# Binding a CARD domain-containing protein from Scleropages formosus

The binder covers a largely hydrophobic surface formed by both ends of the target, a CARD domain-containing protein from Scleropages formosus. This surface takes in the N-terminal residues and first helix, the later helices and the C-terminal tail. The binder is a 74-residue, three-helix miniprotein. All structures and outcomes here come from computational prediction and assessment of the interface, not from measurement.

Target sequence: EILRPACLFVEDHMMEIIEKVKQVQPIADELHSEGLISDDEHSKICAPGTSELKMRKLYRSLERGGTSVKTAFYRLLIKHEADLFTDLGKQFCHLTFSQPLVAFI

Starting binder: DEEEEIEREIERLIELLEKYIEEDDLREMIRVMEELIRVLKKFKKKNSGAEYFYYAPMVKVLYKIVVKRIKKKQ

Computed backbone of the complex, before any changes:
Amino acid sequence: EILRPACLFVEDHMMEIIEKVKQVQPIADELHSEGLISDDEHSKICAPGTSELKMRKLYRSLERGGTSVKTAFYRLLIKHEADLFTDLGKQFCHLTFSQPLVAFI
Amino acid sequence: DEEEEIEREIERLIELLEKYIEEDDLREMIRVMEELIRVLKKFKKKNSGAEYFYYAPMVKVLYKIVVKRIKKKQ
């Protein structure tokens, strides 16, 4: 079975994503327009007064929808929150192996 | 179309790494992970836009998995 690294990213970084994403409505709108969340889910995501509460509702929809909804959310994060992913990409560029990984075999 | 060719190589290496992780093949995990890092760095120099940022967080997740597998074996 093939791993879904986009889904794993969304799952592994839930708290950071909830904290940092401020413009939740555009993402929720696109998920809805793509048929990935229902009218009821969209309303529940958009109703809370803070971005954190909106994101917690959105994560409930991700857990219900599984791989397809999580993968779409990952794509939409990149589209709408590029600065967040720029910072993660910079952190990745600092991956340095003091020894080749092969040495551990 | 060098940029597109590099992107296809990244996708191929991601799929290959996923396979070796599922098989728990540590030697091949490490080999493919190192190649994926090299190719991703090459891609960044050619494309600092959305395509790079689509792949980079996925590769970082895979890197963390490989490192955890290495530590588990020690």

Binder helix 1 begins beside the target's L3 and P5, and helix 2 reaches toward its tail around L101. Helix 3 crosses the target's F9, Y74, F85 and F92. Every mutation is in the binder, and each variant is compared with the template, the best design up to that point.

## Around the target's P5, Y74 and L101

What do E18L and Y54F do to the starting design?

Prediction: Predicted binding is improved, and both mutations enter the template. Binder E18 lay against the target's L3 and P5; leucine keeps P5 and offers its ring an uncharged partner. F54 retains the hydrogen bond from its backbone to the target's Y74, and trades target I78 for L3. Binder E11, I14 and E15 also gain contact with target I2. Removing polar groups plausibly suits this greasy surface, though neither mutation can be credited alone.

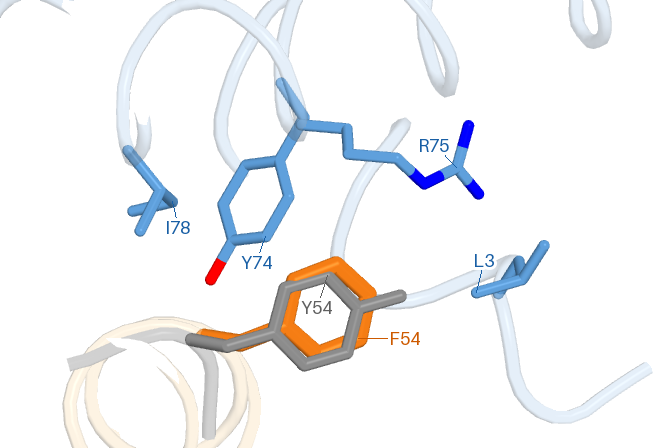
Y54F is shown near target L3, Y74 and I78, with the old side chain gray, the new one orange and the target's residues blue. Here and below, any dashes link polar atoms that lie close in one sampled model; the description keeps to bonds found in a majority of the models.

How does the template respond to E34W, V59W and K60Y?

Prediction: The modelled interaction gets much weaker. Binder E34 hydrogen-bonded to the backbone of target L101 and V102, whereas tryptophan merely rests against that stretch. W59 newly reaches target T96, and Y60 meets target H13, F92 and L95 where lysine made only glancing contact. The added aromatic surface apparently fails to offset the lost hydrogen bonds and the loosening elsewhere, including binder I30 leaving target L101.

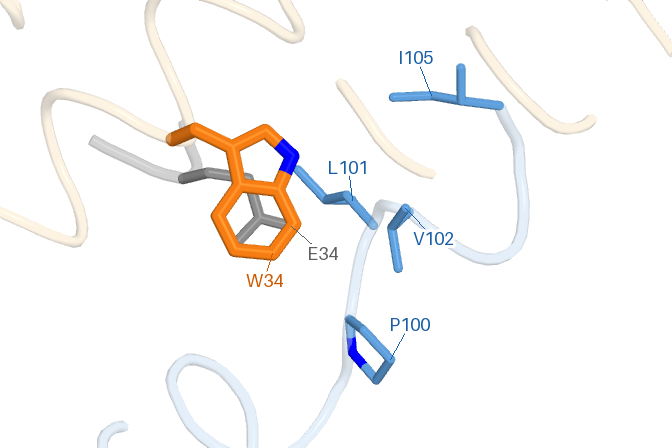
E34W is shown beside target P100, L101, V102 and I105.

What follows from F54A with Q74H?

Prediction: Predicted affinity decreases sharply, and the binder cannot be placed reliably. Alanine removes the ring that lay against target L3 and Y74, while binder Q74 only grazed target F104. The missing ring is the likelier cause, but that is an inference.

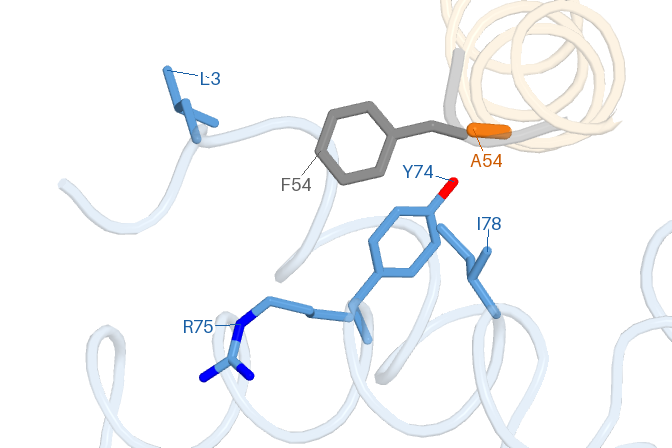
F54A is shown among target L3, Y74, R75 and I78.

## Helix 3 and the target's C-terminal region

What is the effect of K60I and Y63H?

Prediction: This variant is predicted to bind more tightly and becomes the template. Binder K60 brushed the target's Q91 and F92, while isoleucine settles against its L88 and F92. Position 63 moves from target L101 to L95, and binder P57 gains target L88. A compact hydrophobic side chain at 60 probably fits here better than a charged lysine or the larger tyrosine, although histidine may share the credit.

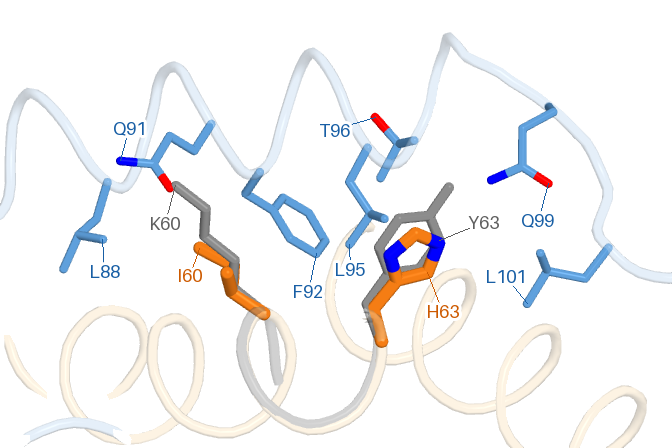
K60I and Y63H are shown with target L88, F92, L95 and L101.

How does P57S combined with I70L fare?

Prediction: Predicted binding is greatly reduced, with no dependable model of the complex. Binder P57 sat among target F9, Y74, F85 and L88, where a serine hydroxyl might be poorly satisfied. Binder I70 touched target L101 and F104, so its altered branching could matter too.

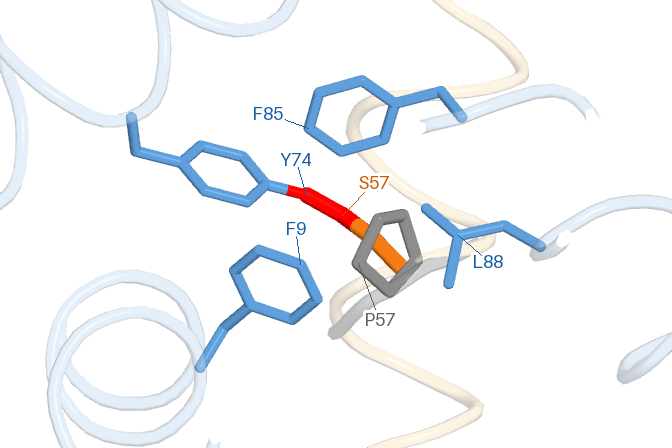
P57S is shown amid target F9, Y74, F85 and L88.

What happens with E34Y and L62I?

Prediction: The result is expected to be a far weaker binder. Tyrosine lies against target V102 and I105 but gives up the hydrogen bond from binder E34 to the target's L101 backbone. I62 touches target P5 just as leucine did. As with tryptophan, a ring at 34 seems a poor substitute for that bond, though isoleucine's lower helix preference may contribute.

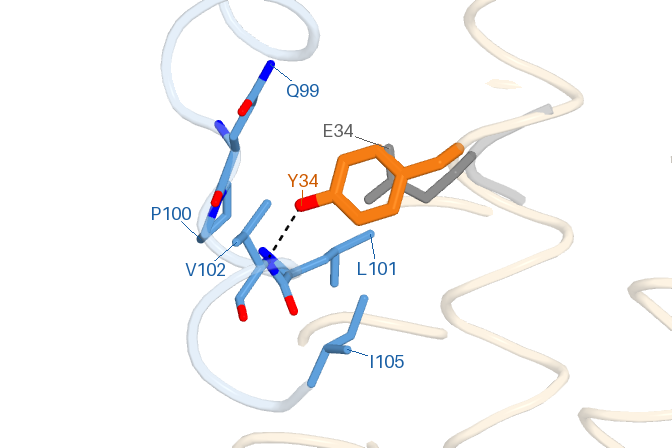
E34Y is shown beside target L101, V102 and I105.

What comes of R27Y, K44T and M58W?

Prediction: Predicted affinity falls steeply, and the binder's position becomes uncertain. Binder R27 touched target I105, and K44 skimmed target G89 and C93. Binder M58 fitted among target P5, A6 and Y74, a space that may not accept a rigid tryptophan. The three effects cannot be separated.

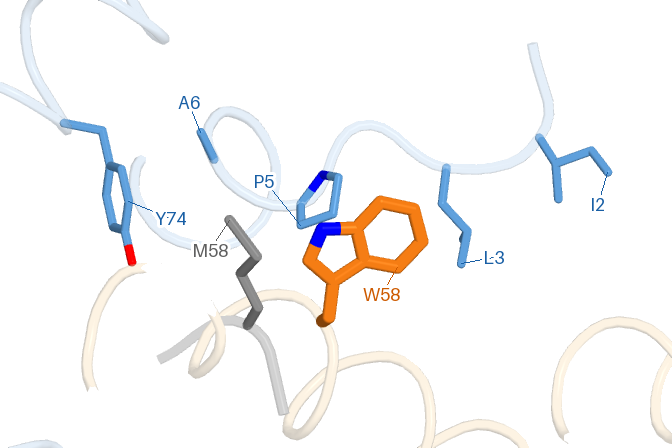
M58W is shown near target P5, A6 and Y74.

## The N-terminal patch and the aromatic cluster

How do L18Q and F54M compare with the template?

Prediction: The modelled interaction gets weaker. Q18 stays against target P5 and adds a hydrogen bond to the target's E1 backbone. M54 keeps phenylalanine's contacts with target Y74 and I78, so the contacts alone do not explain the decline. A bond to an exposed chain end may be worth less than the hydrophobic burial that leucine and phenylalanine provide.

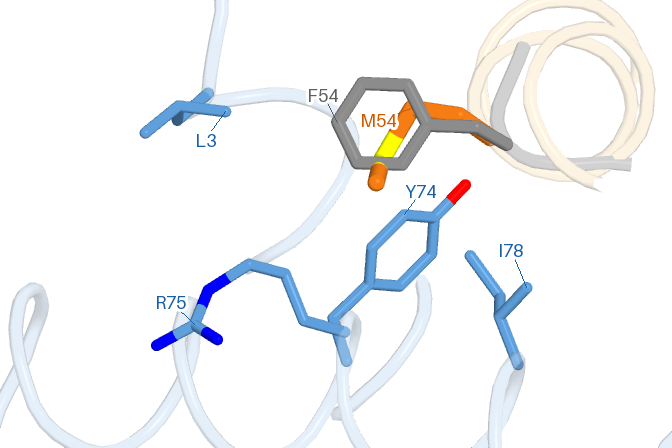
F54M is shown among target L3, Y74, R75 and I78.

What do E34L and L62G bring?

Prediction: This variant is predicted to bind much more weakly, and no trustworthy binding arrangement emerges. Leucine cannot make the side-chain hydrogen bond that binder E34 made to the target's L101 backbone. Glycine removes the side chain that met target P5 and may also loosen helix 3.

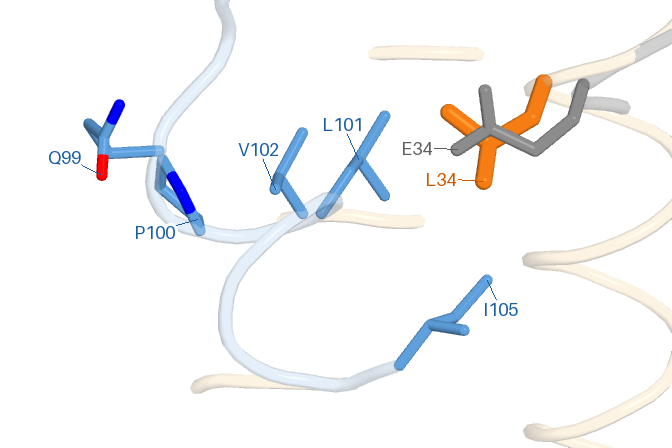
E34L is shown next to target P100, L101 and V102.

What is the outcome of I14Y, I37L and P57I?

Prediction: Predicted binding is strongly reduced, and the complex cannot be modelled with confidence. In the template, binder I14 meets target I2, I37 meets target T96, and P57 sits in the cluster of target F9, Y74 and F85. Isoleucine is hydrophobic but bulkier than proline, so crowding at 57 is one possible explanation.

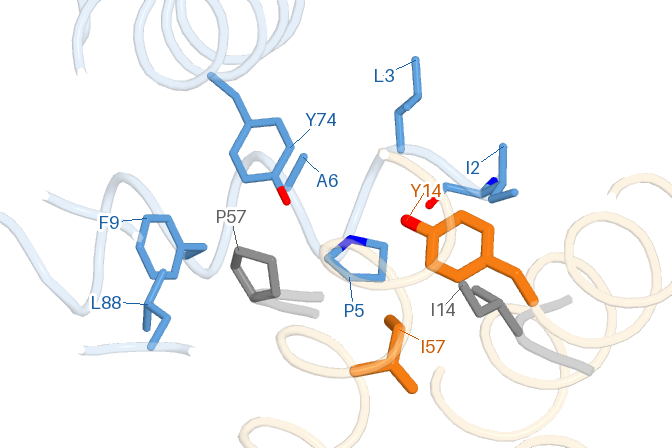
P57I and I14Y are shown near target I2, F9, Y74 and L88, with the variant overlaid on the template's pose.

What changes with I37V, P57G and I65R?

Prediction: Predicted affinity increases greatly, and all three mutations pass into the template. V37 keeps target T96 and adds target F92. Binder I65 only grazed target L8; arginine lies along L8 and forms a salt bridge with target D12, using both its hydrocarbon stem and its charged tip.

G57 makes only light contact with the aromatic cluster, but binder F53 gains target I78. Binder M58 trades side-chain contact with target A6 and Y74 for L3, and its backbone now hydrogen-bonds to Y74. Glycine may let the helix seat differently without the hydroxyl of serine or the bulk of isoleucine. No single mutation is isolated as the cause.

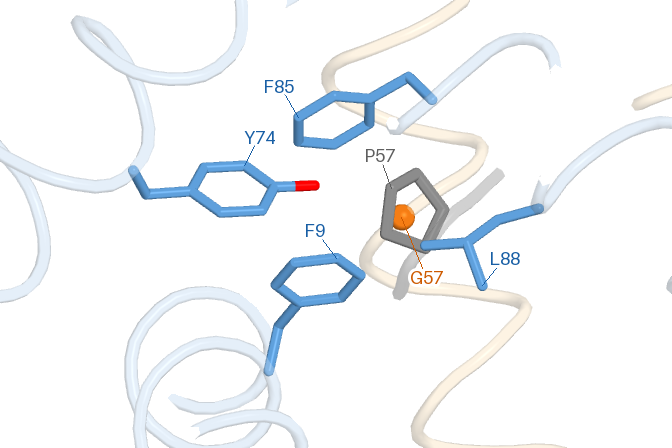
P57G is shown amid target F9, Y74, F85 and L88.

## The target's two ends

How does the combination L18Q, V32T and K41N perform?

Prediction: It is expected to be a weaker binder. Q18 again touches target P5 and bonds to the target's E1 backbone. Position 32 has no lasting target contact in either form, and N41 meets target F92 where lysine skimmed T96. Binder F53 loses target I78, and V61 loses target P5 and D12, suggesting that helix 3 sits less snugly.

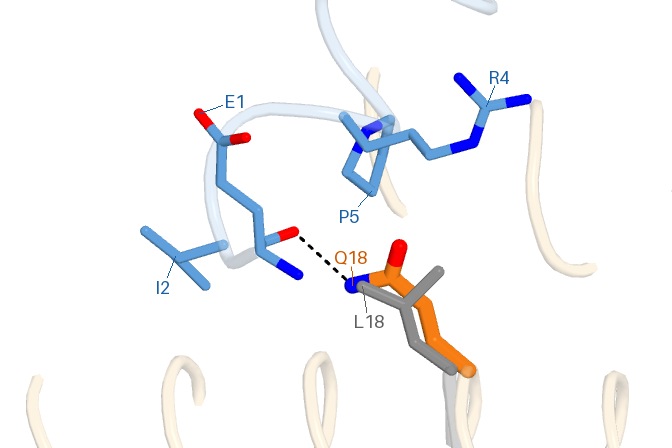
L18Q is shown beside target E1, I2, R4 and P5.

And if L18Q is paired with E51D?

Prediction: The modelled interaction gets far weaker. Q18 makes the same contacts with target E1 and P5, and neither residue at binder position 51 engages the target steadily. Binder E34, F53 and V61 lose contact with target L101, I78 and H13, respectively. The recurring declines with glutamine point to a preference for leucine at 18, though the contacts do not account for the size of this one.

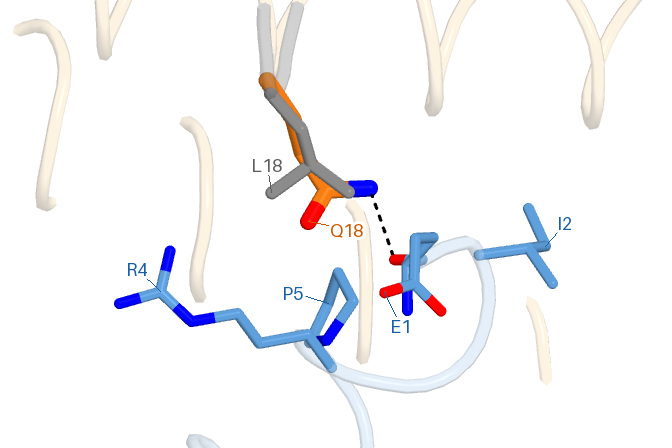
L18Q is shown with target E1, I2, R4 and P5.

What results from E5R and E34N?

Prediction: Predicted binding is essentially unchanged, so the template stays. Binder position 5 makes no steady target contact either way. The binding arrangement shifts: N34 meets target H94 and L95 and hydrogen-bonds to the L95 backbone, where glutamate bonded to that of L101. Binder I30 moves from the target's tail to its L95 and F97. Unlike tryptophan, tyrosine and leucine, asparagine preserves a bond to the target's backbone, which may be why it is tolerated.

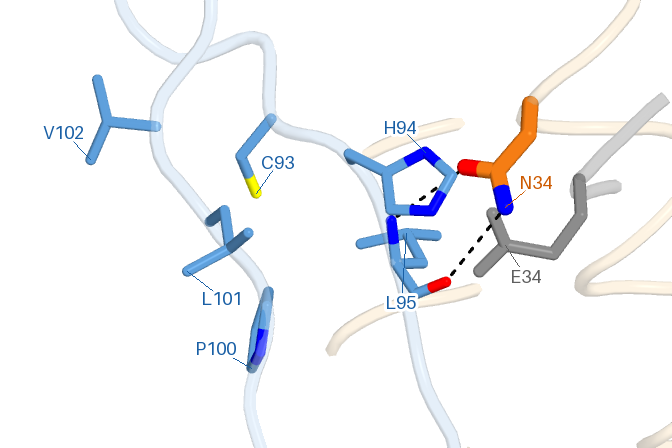
E34N is shown near target H94, L95, L101 and V102.

How do M58F and L62M affect the complex?

Prediction: Predicted affinity decreases markedly, and the model gives no reliable placement. Binder M58 lay against target L3 and P5, with L62 also meeting P5. Phenylalanine, like tryptophan, may be too rigid and broad for position 58, though the change at 62 could also be responsible.

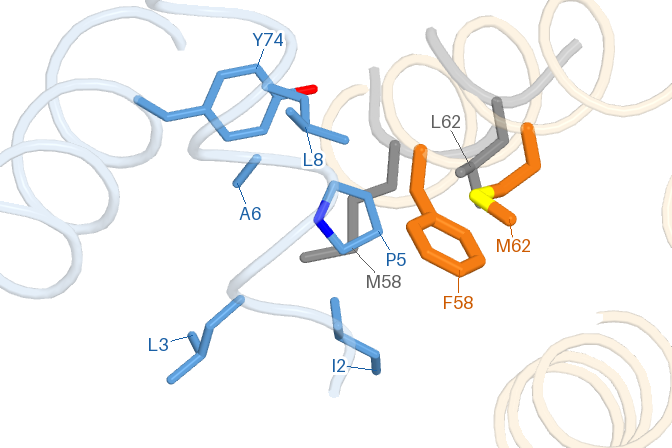
M58F and L62M are shown around target L3, P5 and Y74.

What about E15L, R27V and M58A?

Prediction: The variant is predicted to bind far more weakly. L15 keeps target I2 and adds E1, but V27 loses arginine's contact with target I105. A58 retains target P5 while losing L3 and the bond from its own backbone to target Y74. Alanine may underfill a space that flexible methionine fits well.

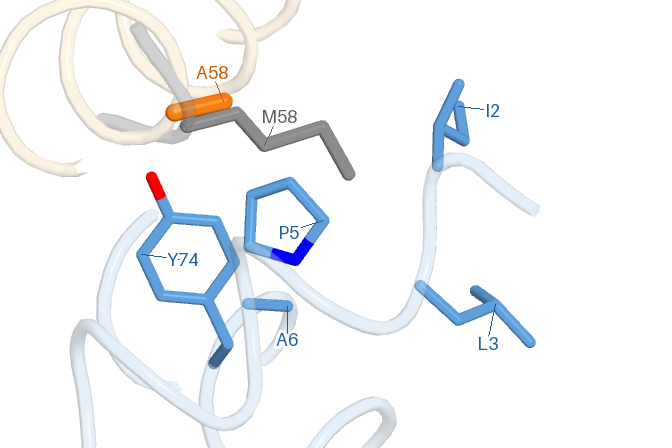
M58A is shown near target L3, P5 and Y74.

## The interface as a whole

The best design carries E18L, I37V, Y54F, P57G, K60I, Y63H and I65R. It is predicted to bind much more tightly than the starting design, with a confidently modelled interface.

Final binder: DEEEEIEREIERLIELLLKYIEEDDLREMIRVMEELVRVLKKFKKKNSGAEYFFYAGMVIVLHKRVVKRIKKKQ

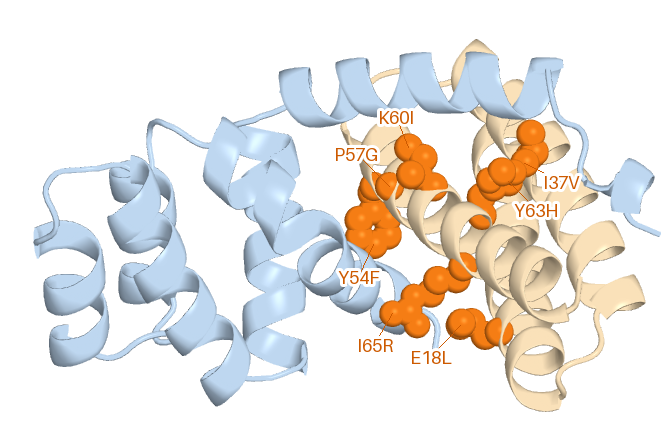
The whole final complex is shown with the target pale blue, the binder pale orange and the side chains that differ from the start as orange spheres.

Since the mutations came in groups, the preferences at individual positions remain inferences. Helix 3 carries most of the interface. The predictions favor phenylalanine at binder position 54 against target Y74 and I78, with glycine at 57 facing the aromatic cluster. Around target P5, they favor the nonpolar binder residues L18, M58, V61 and L62. Around target F92, they favor compact hydrophobic side chains at binder positions 37 and 60, with histidine at 63.

The favored polar contacts have specific partners: binder R65 pairs with target D12, and a glutamate or asparagine at 34 bonds to the target's backbone. The predictions argue against aromatic residues or leucine at 34, glutamine at 18, and alanine or methionine at 54. They also disfavor serine or isoleucine at 57, rings or alanine at 58, and isoleucine, glycine or methionine at 62.